Interviewer: The target is a DUF1922 domain-containing protein from Ignisphaera: MTLYAIIQCPKCKQYIAVREGSKTFRCPYCGTRNRLLDDSGKPILRIYMIVEGRRVPEVLAAIKSGKLSL

The starting binder is a nanobody, numbered sequentially along its chain: QVQLQESGGGLVQAGGSLRLSCAASGHTISYYAMGWFRQAPGKEREFVGAISGSGSLTSYADSVKDRFTISRDNAKNTVYLEMNNLKPEDTAVYYCAADLNYLNLLRGNLPYAYWGQGTQVTVSS

The predicted pose of the binder on its target:
């Protein structure tokens, strides 16, 4: 089972899903590359939610519509 | 703005069973991982178990594994703790907690969690 972290892109402020455990990511909205974890594995951005991969589309839609506020 | 209320606690003889409920209001809990914690007098609050938002992932403290079962009914906005083969050392106030981050429930890092008021469970010998 694959878990995803919901984070806020530090540049464009969109909420995005990144595979749990990823050290870096590229924002699909603005293209910026950022770190998520430091060398010891600690998050350097706030992780708002942990979601199973199959629920990611539903959760992102709920955030966009305001049904789920982070 | 998730409000949680535990119920179902009480006095039970060792070897007995209880089912605790945690009813949520103010928001659907289907997005939240849910946890059960307990605190005995003079002890720190300890993790009992957790269930993911979908219910597909569960985790339990070693001391309760195979005796306690967490379940959820997202349509009723409620989480349950079925406790079997109860022992005097299970005596505690039991709290439910809601957190969007399932892993934080397991790690005990809960600055954003919502908490219930607790329900007393007393197990007599």
């Amino acid at each position: 089972m694959t878990l995803y972290a919901i984070i806020q892109c530090p540049k464009c402020k969109q909420y995005i899903a990144v595979r749990e455990g990823s050290k870096t990511f590229r924002c699909p909205y603005c293209g910026t590359r950022n770190r998520l974890l430091d060398d010891s594995g600690k998050p350097i951005l706030r992780i708002y939610m942990i979601v199973e991969g199959r629920r990611v589309p539903e959760v992102l839609a709920a955030i966009k519509s305001g049904k789920l506020s982070l | 703005q998730v409000q949680l209320q535990e119920s179902g606690g009480g006095l039970v003889q060792a070897g007995g069973s209880l089912r605790l409920s945690c009813a949520a209001s103010g928001h659907t809990i289907s997005y939240y991982a849910m946890g059960w914690f307990r605190q005995a007098p003079g002890k720190e609050r300890e993790f009992v178990g957790a269930i993911s938002g979908s219910g597909s992932l569960t985790s339990y403290a070693d001391s309760v594994k195979d005796r306690f079962t967490i379940s959820r009914d997202n349509a009723k906005n409620t989480v349950y703790l079925e406790m079997n083969n109860l022992k005097p050392e299970d005596t505690a106030v039991y709290y439910c907690a809601a957190d969007l981050n399932y892993l934080n429930l397991l790690r005990g890092n809960l600055p954003y969690a919502y908490w219930g008021q607790g329900t007393q469970v007393t197990v007599s010998s």

Where do they meet?

Designer: On target strands carrying Leu3, Met49, Ile50 and Glu52, a helix carrying Arg55, Val59 and Ala62, and nearby loops. All structures and binding outcomes here are computed, with no experiment behind them.

Interviewer: The first round is S52T+L103E. Binder Ser52 in CDR2 grazes target Glu52, and Leu103 in CDR3 rests against target Glu20 and Ile50. Help or hurt?

Designer: It hurts predicted binding. Thr52 hydrogen-bonds to Glu52, but Glu103, while still touching Ile50, puts a negative charge beside Glu20. Binder Asn101 and Tyr112 lose their contacts too. Repulsion is a plausible cause.

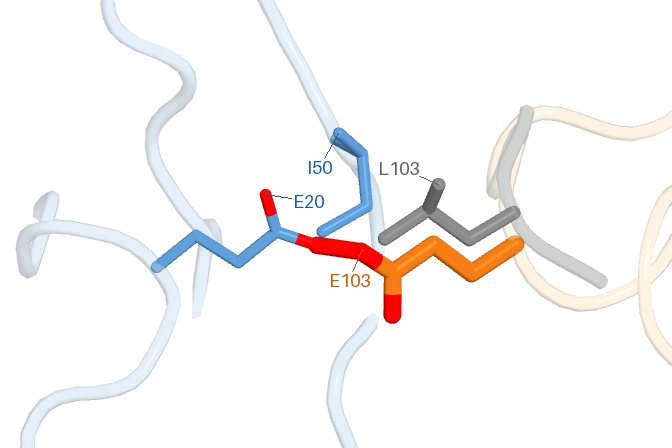
L103E beside target Glu20 and Ile50, with the old side chain gray, the new orange and target residues blue. These views use one predicted model apiece and draw its polar contacts as dashes; the discussion ignores those that don't recur across predictions.

Interviewer: Binder Tyr31 in CDR1 lies against target Met49, Val59, Ala62 and Leu68, and Ser56 in CDR2 hydrogen-bonds to target Glu52. Does Y31I+S56G outperform the start?

Designer: No, it is predicted to do far worse, with no reliable placement on the target. Isoleucine may cover that hydrophobic patch less well than a ring, and glycine has no hydroxyl. Either could be responsible.

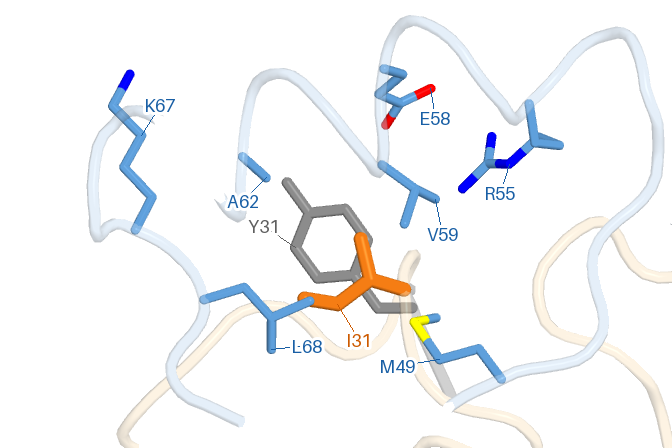
Y31I with target Met49, Val59, Ala62, Leu68 and their neighbors.

Interviewer: Imagine only Y112V, where the CDR3 tyrosine leans on target Arg46. How would affinity compare?

Designer: Predicted affinity is lower. Valine makes no lasting contact, probably being too short to reach the arginine.

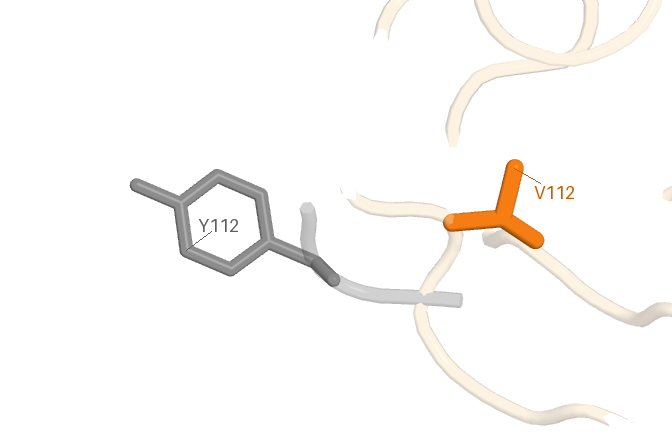
Y112V, with the old binder overlaid on the new pose and no target residue near enough to draw.

Interviewer: Binder Asn101 in CDR3 touches target Ile50, as does Leu103, which also meets Glu20. Is N101F+L103F tolerated?

Designer: No, predicted affinity falls sharply, and the binding mode becomes uncertain. The added rings may crowd the strand, though their effects can't be separated.

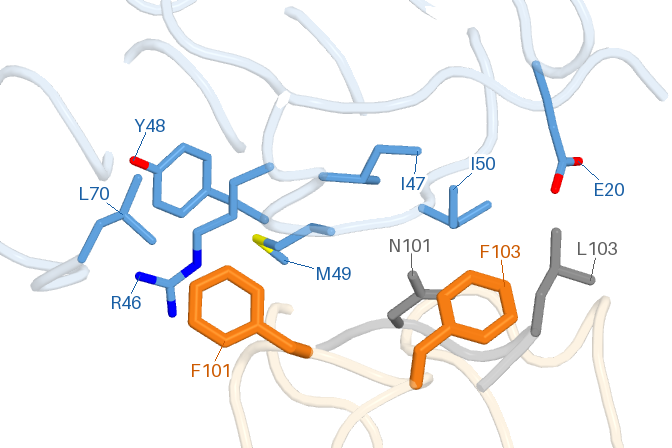
N101F+L103F near target Glu20 and the stretch from Arg46 to Ile50.

Interviewer: In CDR2, Gly53 brushes target Arg55 and Leu57 sits against target Met1 and Leu3. Would G53Q+L57A bind any differently?

Designer: Yes, more weakly in the prediction. Gln53 hydrogen-bonds to the backbone of target Ile50, but Ala57 loses hold of the target. The new bond may not repay the lost hydrophobic contact.

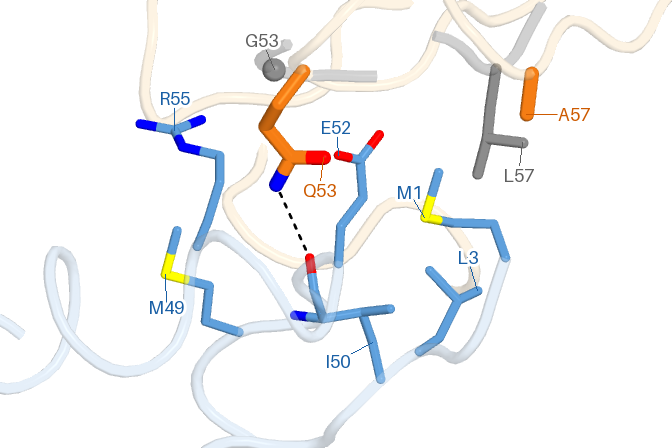
G53Q+L57A with target Met1, Leu3, Ile50, Arg55 and nearby residues.

Interviewer: S30E+L57N changes that leucine again, along with CDR1's Ser30, which has a backbone hydrogen bond with target Arg55. Does it help?

Designer: It is predicted to hurt. Glu30 lands near the like-charged target Glu58, and Asn57 keeps Met1 but loses Leu3. Both could cost something, even though binder Tyr31 gains contact with target Lys67.

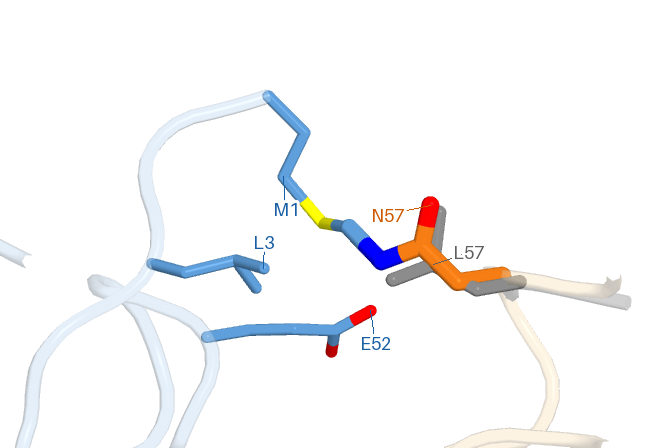
L57N with target Met1, Leu3 and Glu52.

Interviewer: In CDR3, Leu100 touches target Met49 and bonds backbone to backbone with Ile50, while Leu103 meets Glu20 and Ile50. Is it correct that L100F+L103K beats the start?

Designer: Incorrect; the prediction has it underperforming. Lys103 forms a salt bridge with Glu20, and Phe100 touches target Met49, Leu68 and Leu70, but the backbone bond goes. Binder Tyr31 leaves Met49 and Ala62 and hydrogen-bonds to target Glu58. The new ring may be displacing it.

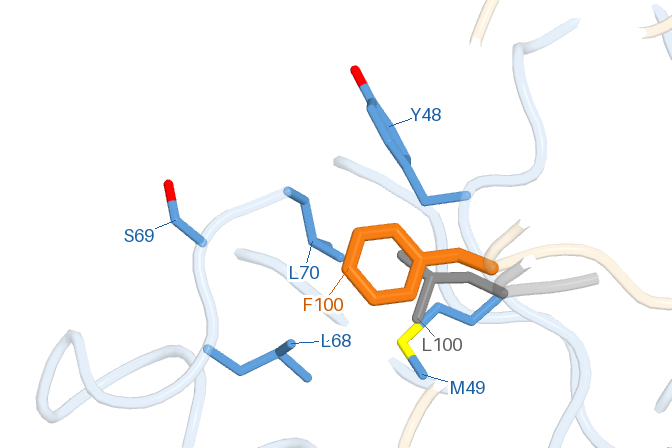
L100F among target Tyr48, Met49, Leu68, Ser69 and Leu70.

Interviewer: Suppose the only mutation is S54L, at a CDR2 serine that hydrogen-bonds to target Glu52 and Arg54. What happens to affinity?

Designer: Predicted affinity is roughly unchanged. Leu54 gives up those bonds and lies against target Arg55, which also gains contacts from binder Ser30 and Tyr31. The trade seems even, and the starting design stays the best so far.

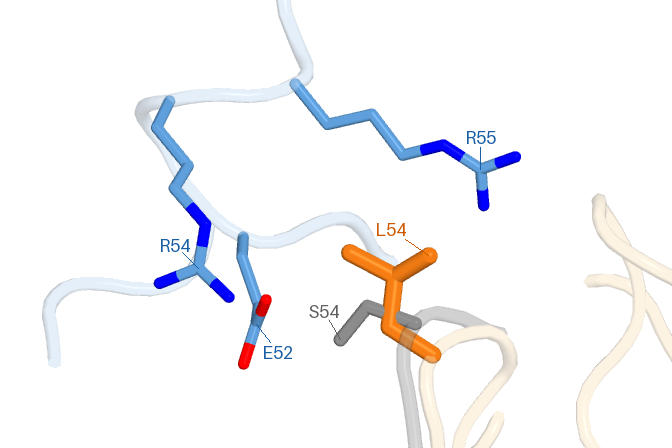
S54L with target Glu52, Arg54 and Arg55.

Interviewer: Is L100Y+Y112N tolerated, given Leu100's hold on target Met49 and Ile50, and Tyr112's on Arg46?

Designer: No, predicted affinity drops. Tyr100 keeps the leucine's contacts and adds target Leu68 and Leu70, and CDR2 gains some packing. But Asn112 makes no lasting contact, so losing Arg46 may be part of the cost.

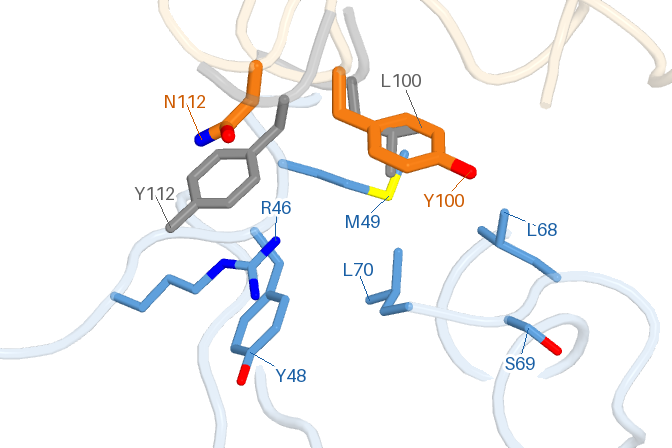
L100Y+Y112N with target Arg46, Met49, Leu68, Leu70 and their neighbors.

Interviewer: Would S56G+Y112N change binding? The old residues meet target Glu52 and Arg46, respectively.

Designer: Yes, modelled binding weakens. Gly56 only skims target Met1 and Glu52, Asn112 again finds no partner, and binder Tyr31 slips off Met49. Both smaller residues appear to give up useful contacts.

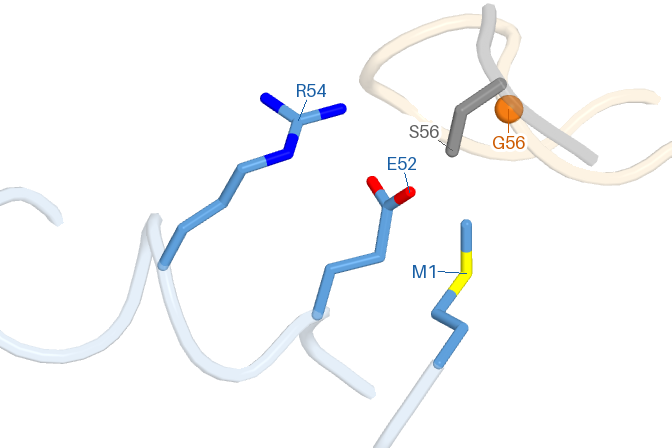
S56G with target Met1, Glu52 and Arg54.

Interviewer: Take L103Y+Y112E, replacing the leucine against target Glu20 and Ile50 and the tyrosine against Arg46. Help or hurt?

Designer: It helps predicted binding and becomes the best design so far. Tyr103 keeps the packing and hydrogen-bonds to Glu20, while Glu112 forms a salt bridge with Arg46. Each suits its charged neighbor, but neither can be credited alone.

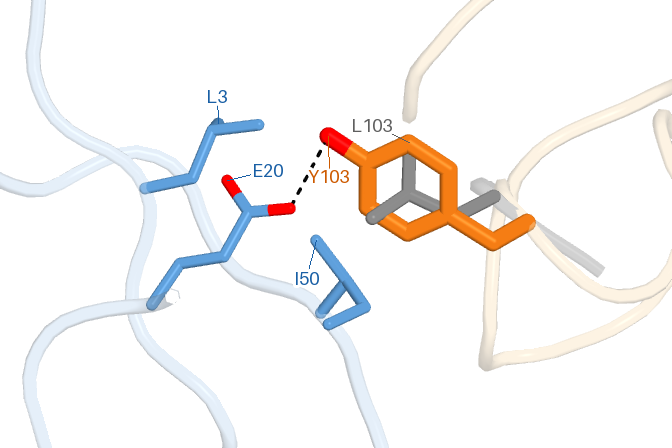
L103Y with target Leu3, Glu20 and Ile50.

Interviewer: With both carried forward, does L100Y alone outperform that design? Leu100 still contacts target Met49 and Ile50.

Designer: No, the prediction is far worse. Tyr100 keeps the backbone bond and again reaches target Leu68 and Leu70. However, binder His27 loses a hydrogen bond to the backbone of target Lys67, and Tyr103 loses its bond to Glu20. The ring may be too bulky, shifting the loops despite its extra contacts.

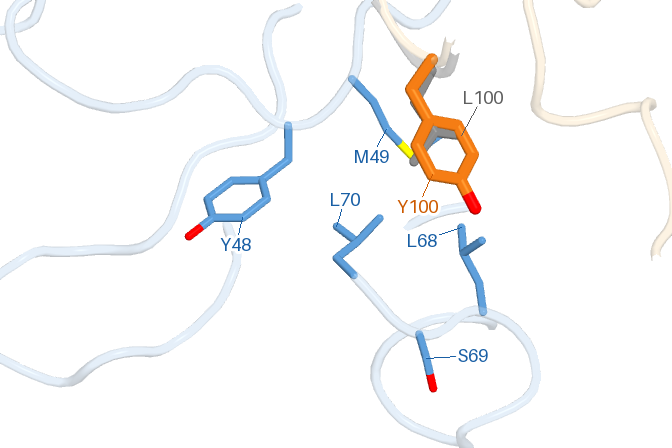
L100Y with target Tyr48, Met49, Leu68, Ser69 and Leu70.

Interviewer: Picture L105P, at a CDR3 leucine with no persistent target contact. How does affinity compare?

Designer: It is predicted to be much lower, and no dependable pose emerges. Proline restricts the backbone and might distort the loop, or the leucine itself may be needed.

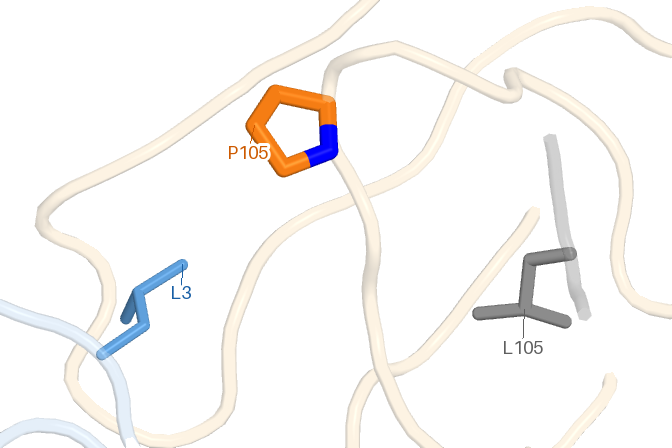
L105P near target Leu3, with the variant overlaid on the earlier design's pose.

Interviewer: Is L105A tolerated at that same noncontacting position?

Designer: No, predicted affinity again falls steeply. Ala105 stays off the target, binder Ser54 gains a hydrogen bond to target Arg54, and His27 loses its bond to Lys67. That hardly explains so large a drop. With both replacements faring badly, I infer that the leucine supports CDR3's shape.

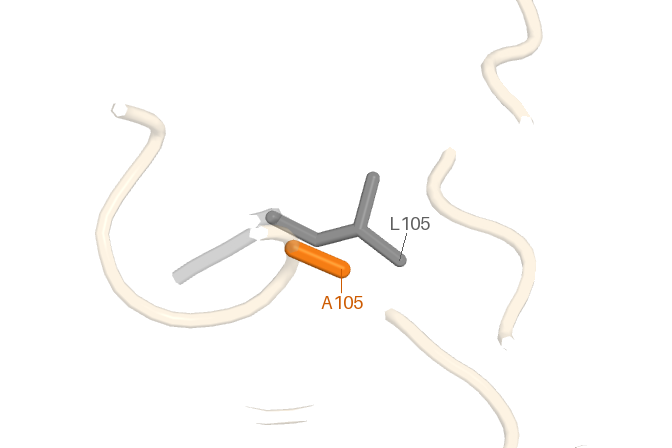
L105A, with no target residue near enough to draw.

Interviewer: Binder Ser52 now hydrogen-bonds to target Glu52. Would S52T alone make a difference?

Designer: Yes, predicted binding is stronger, making this the best design so far. Thr52 keeps the bond, and its methyl group may steady the hydroxyl, though the contacts don't show why it wins. His27's bond to Lys67 disappears here too, so that bond seems dispensable. This also points to L103E as the first round's problem, albeit in a different background.

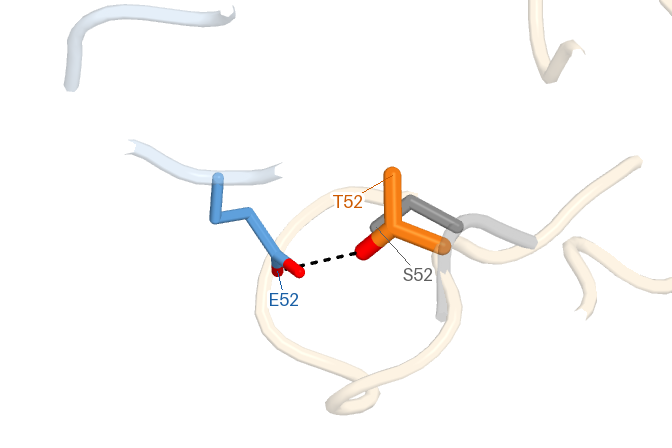
S52T with target Glu52.

Interviewer: Keeping Thr52, does Y31M+N101F help or hurt? Tyr31 covers target Met49, Val59, Ala62 and Leu68, and Asn101 touches Ile50.

Designer: It hurts badly in the prediction, leaving the binder's position uncertain. Flexible methionine may be a poor substitute for the ring, or phenylalanine may crowd the strand.

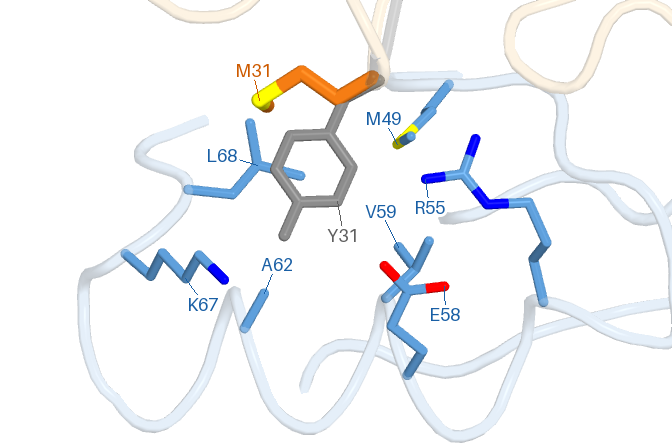
Y31M near target Met49, Val59, Ala62 and Leu68, with the variant overlaid on the earlier design's pose.

Interviewer: Leu100 holds target Met49 and Ile50, and Tyr103 now lies against Leu3, Glu20 and Ile50. Is it fair to say L100I+Y103A does better?

Designer: No, it is predicted to do far worse and finds no convincing pose. Alanine removes a broad contact surface, and isoleucine's branch next to the backbone may fit poorly.

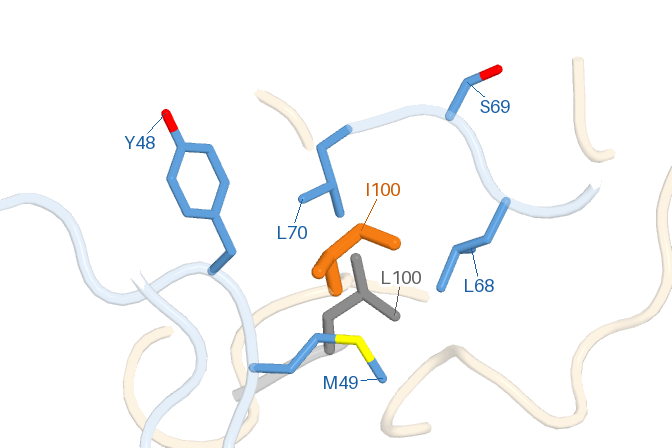
L100I with target Tyr48, Met49, Leu68, Ser69 and Leu70.

Interviewer: Imagine L100V+N101Q, changing the leucine on target Met49 and Ile50 and the asparagine on Ile50. Where does affinity go?

Designer: Far lower, as modelled, again without a trustworthy placement. Shortening one side chain and lengthening the next may upset the fit along the strand, but the blame can't be divided.

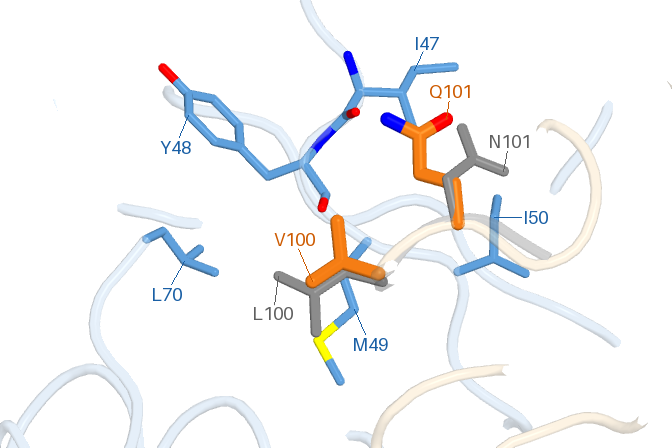
L100V+N101Q near target Ile47 to Ile50 and Leu70, with the variant overlaid on the earlier design's pose.

Interviewer: Binder Ser54 now hydrogen-bonds to target Glu52 through both backbone and side chain. Is S54R tolerated?

Designer: No, the predicted loss is large. The new arginine keeps the backbone bond, loses the other, and lies against target Arg55. Since leucine was neutral here in the starting design, positive charge near target Arg54 and Arg55 is a likelier cause than the missing hydroxyl.

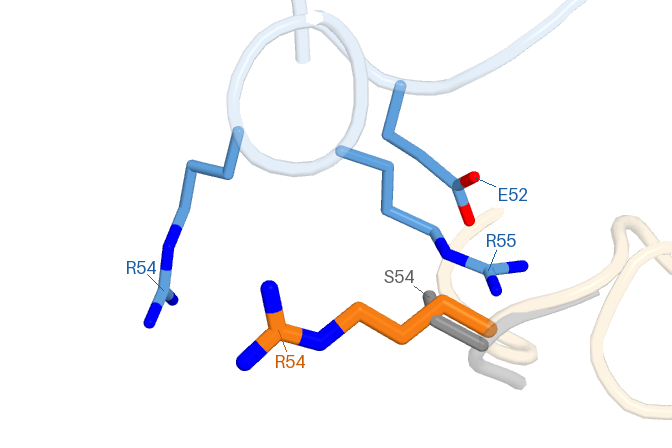
S54R with target Glu52, Arg54 and Arg55.

Interviewer: Which design is best overall?

Designer: The one carrying S52T+L103Y+Y112E. It is predicted to bind far better than the start, with moderate confidence in its interface. Its sequence is: QVQLQESGGGLVQAGGSLRLSCAASGHTISYYAMGWFRQAPGKEREFVGAITGSGSLTSYADSVKDRFTISRDNAKNTVYLEMNNLKPEDTAVYYCAADLNYYNLLRGNLPEAYWGQGTQVTVSS

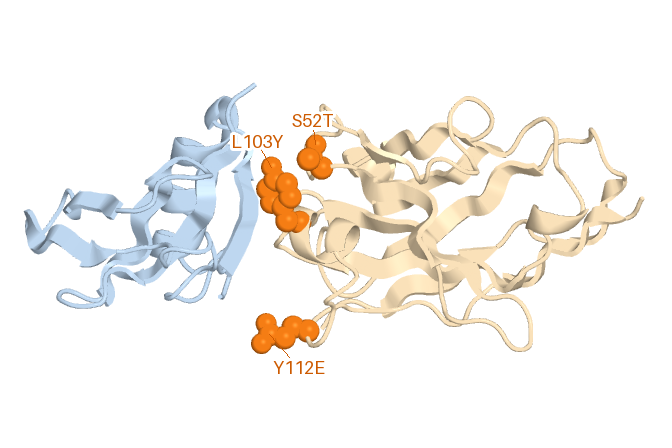
The final complex, with the target pale blue, the binder pale orange and the side chains that differ from the start as orange spheres.

Interviewer: What does this target want from a binder?

Designer: The predictions favor a CDR3 that follows the target's strand, with Leu100 against Met49 and backbone-bonded to Ile50, and Asn101 and Tyr102 beside Ile50. They favor tyrosine at binder position 103, spanning target Leu3, Glu20 and Ile50, together with glutamate at 112 opposite Arg46. In CDR1, Tyr31 covers the hydrophobic patch and Ser30's backbone meets target Arg55. In CDR2, the small hydroxyl side chains of Thr52, Ser54 and Ser56 gather around target Glu52, though position 54 also accepted leucine earlier.

They disfavor rings at binder position 100, arginine at 54 and replacing Leu105, even though it makes no lasting target contact. On weaker evidence from paired mutations, they also argue against acids near target Glu20 or Glu58 and against replacing binder Tyr31, Leu57 or Asn101.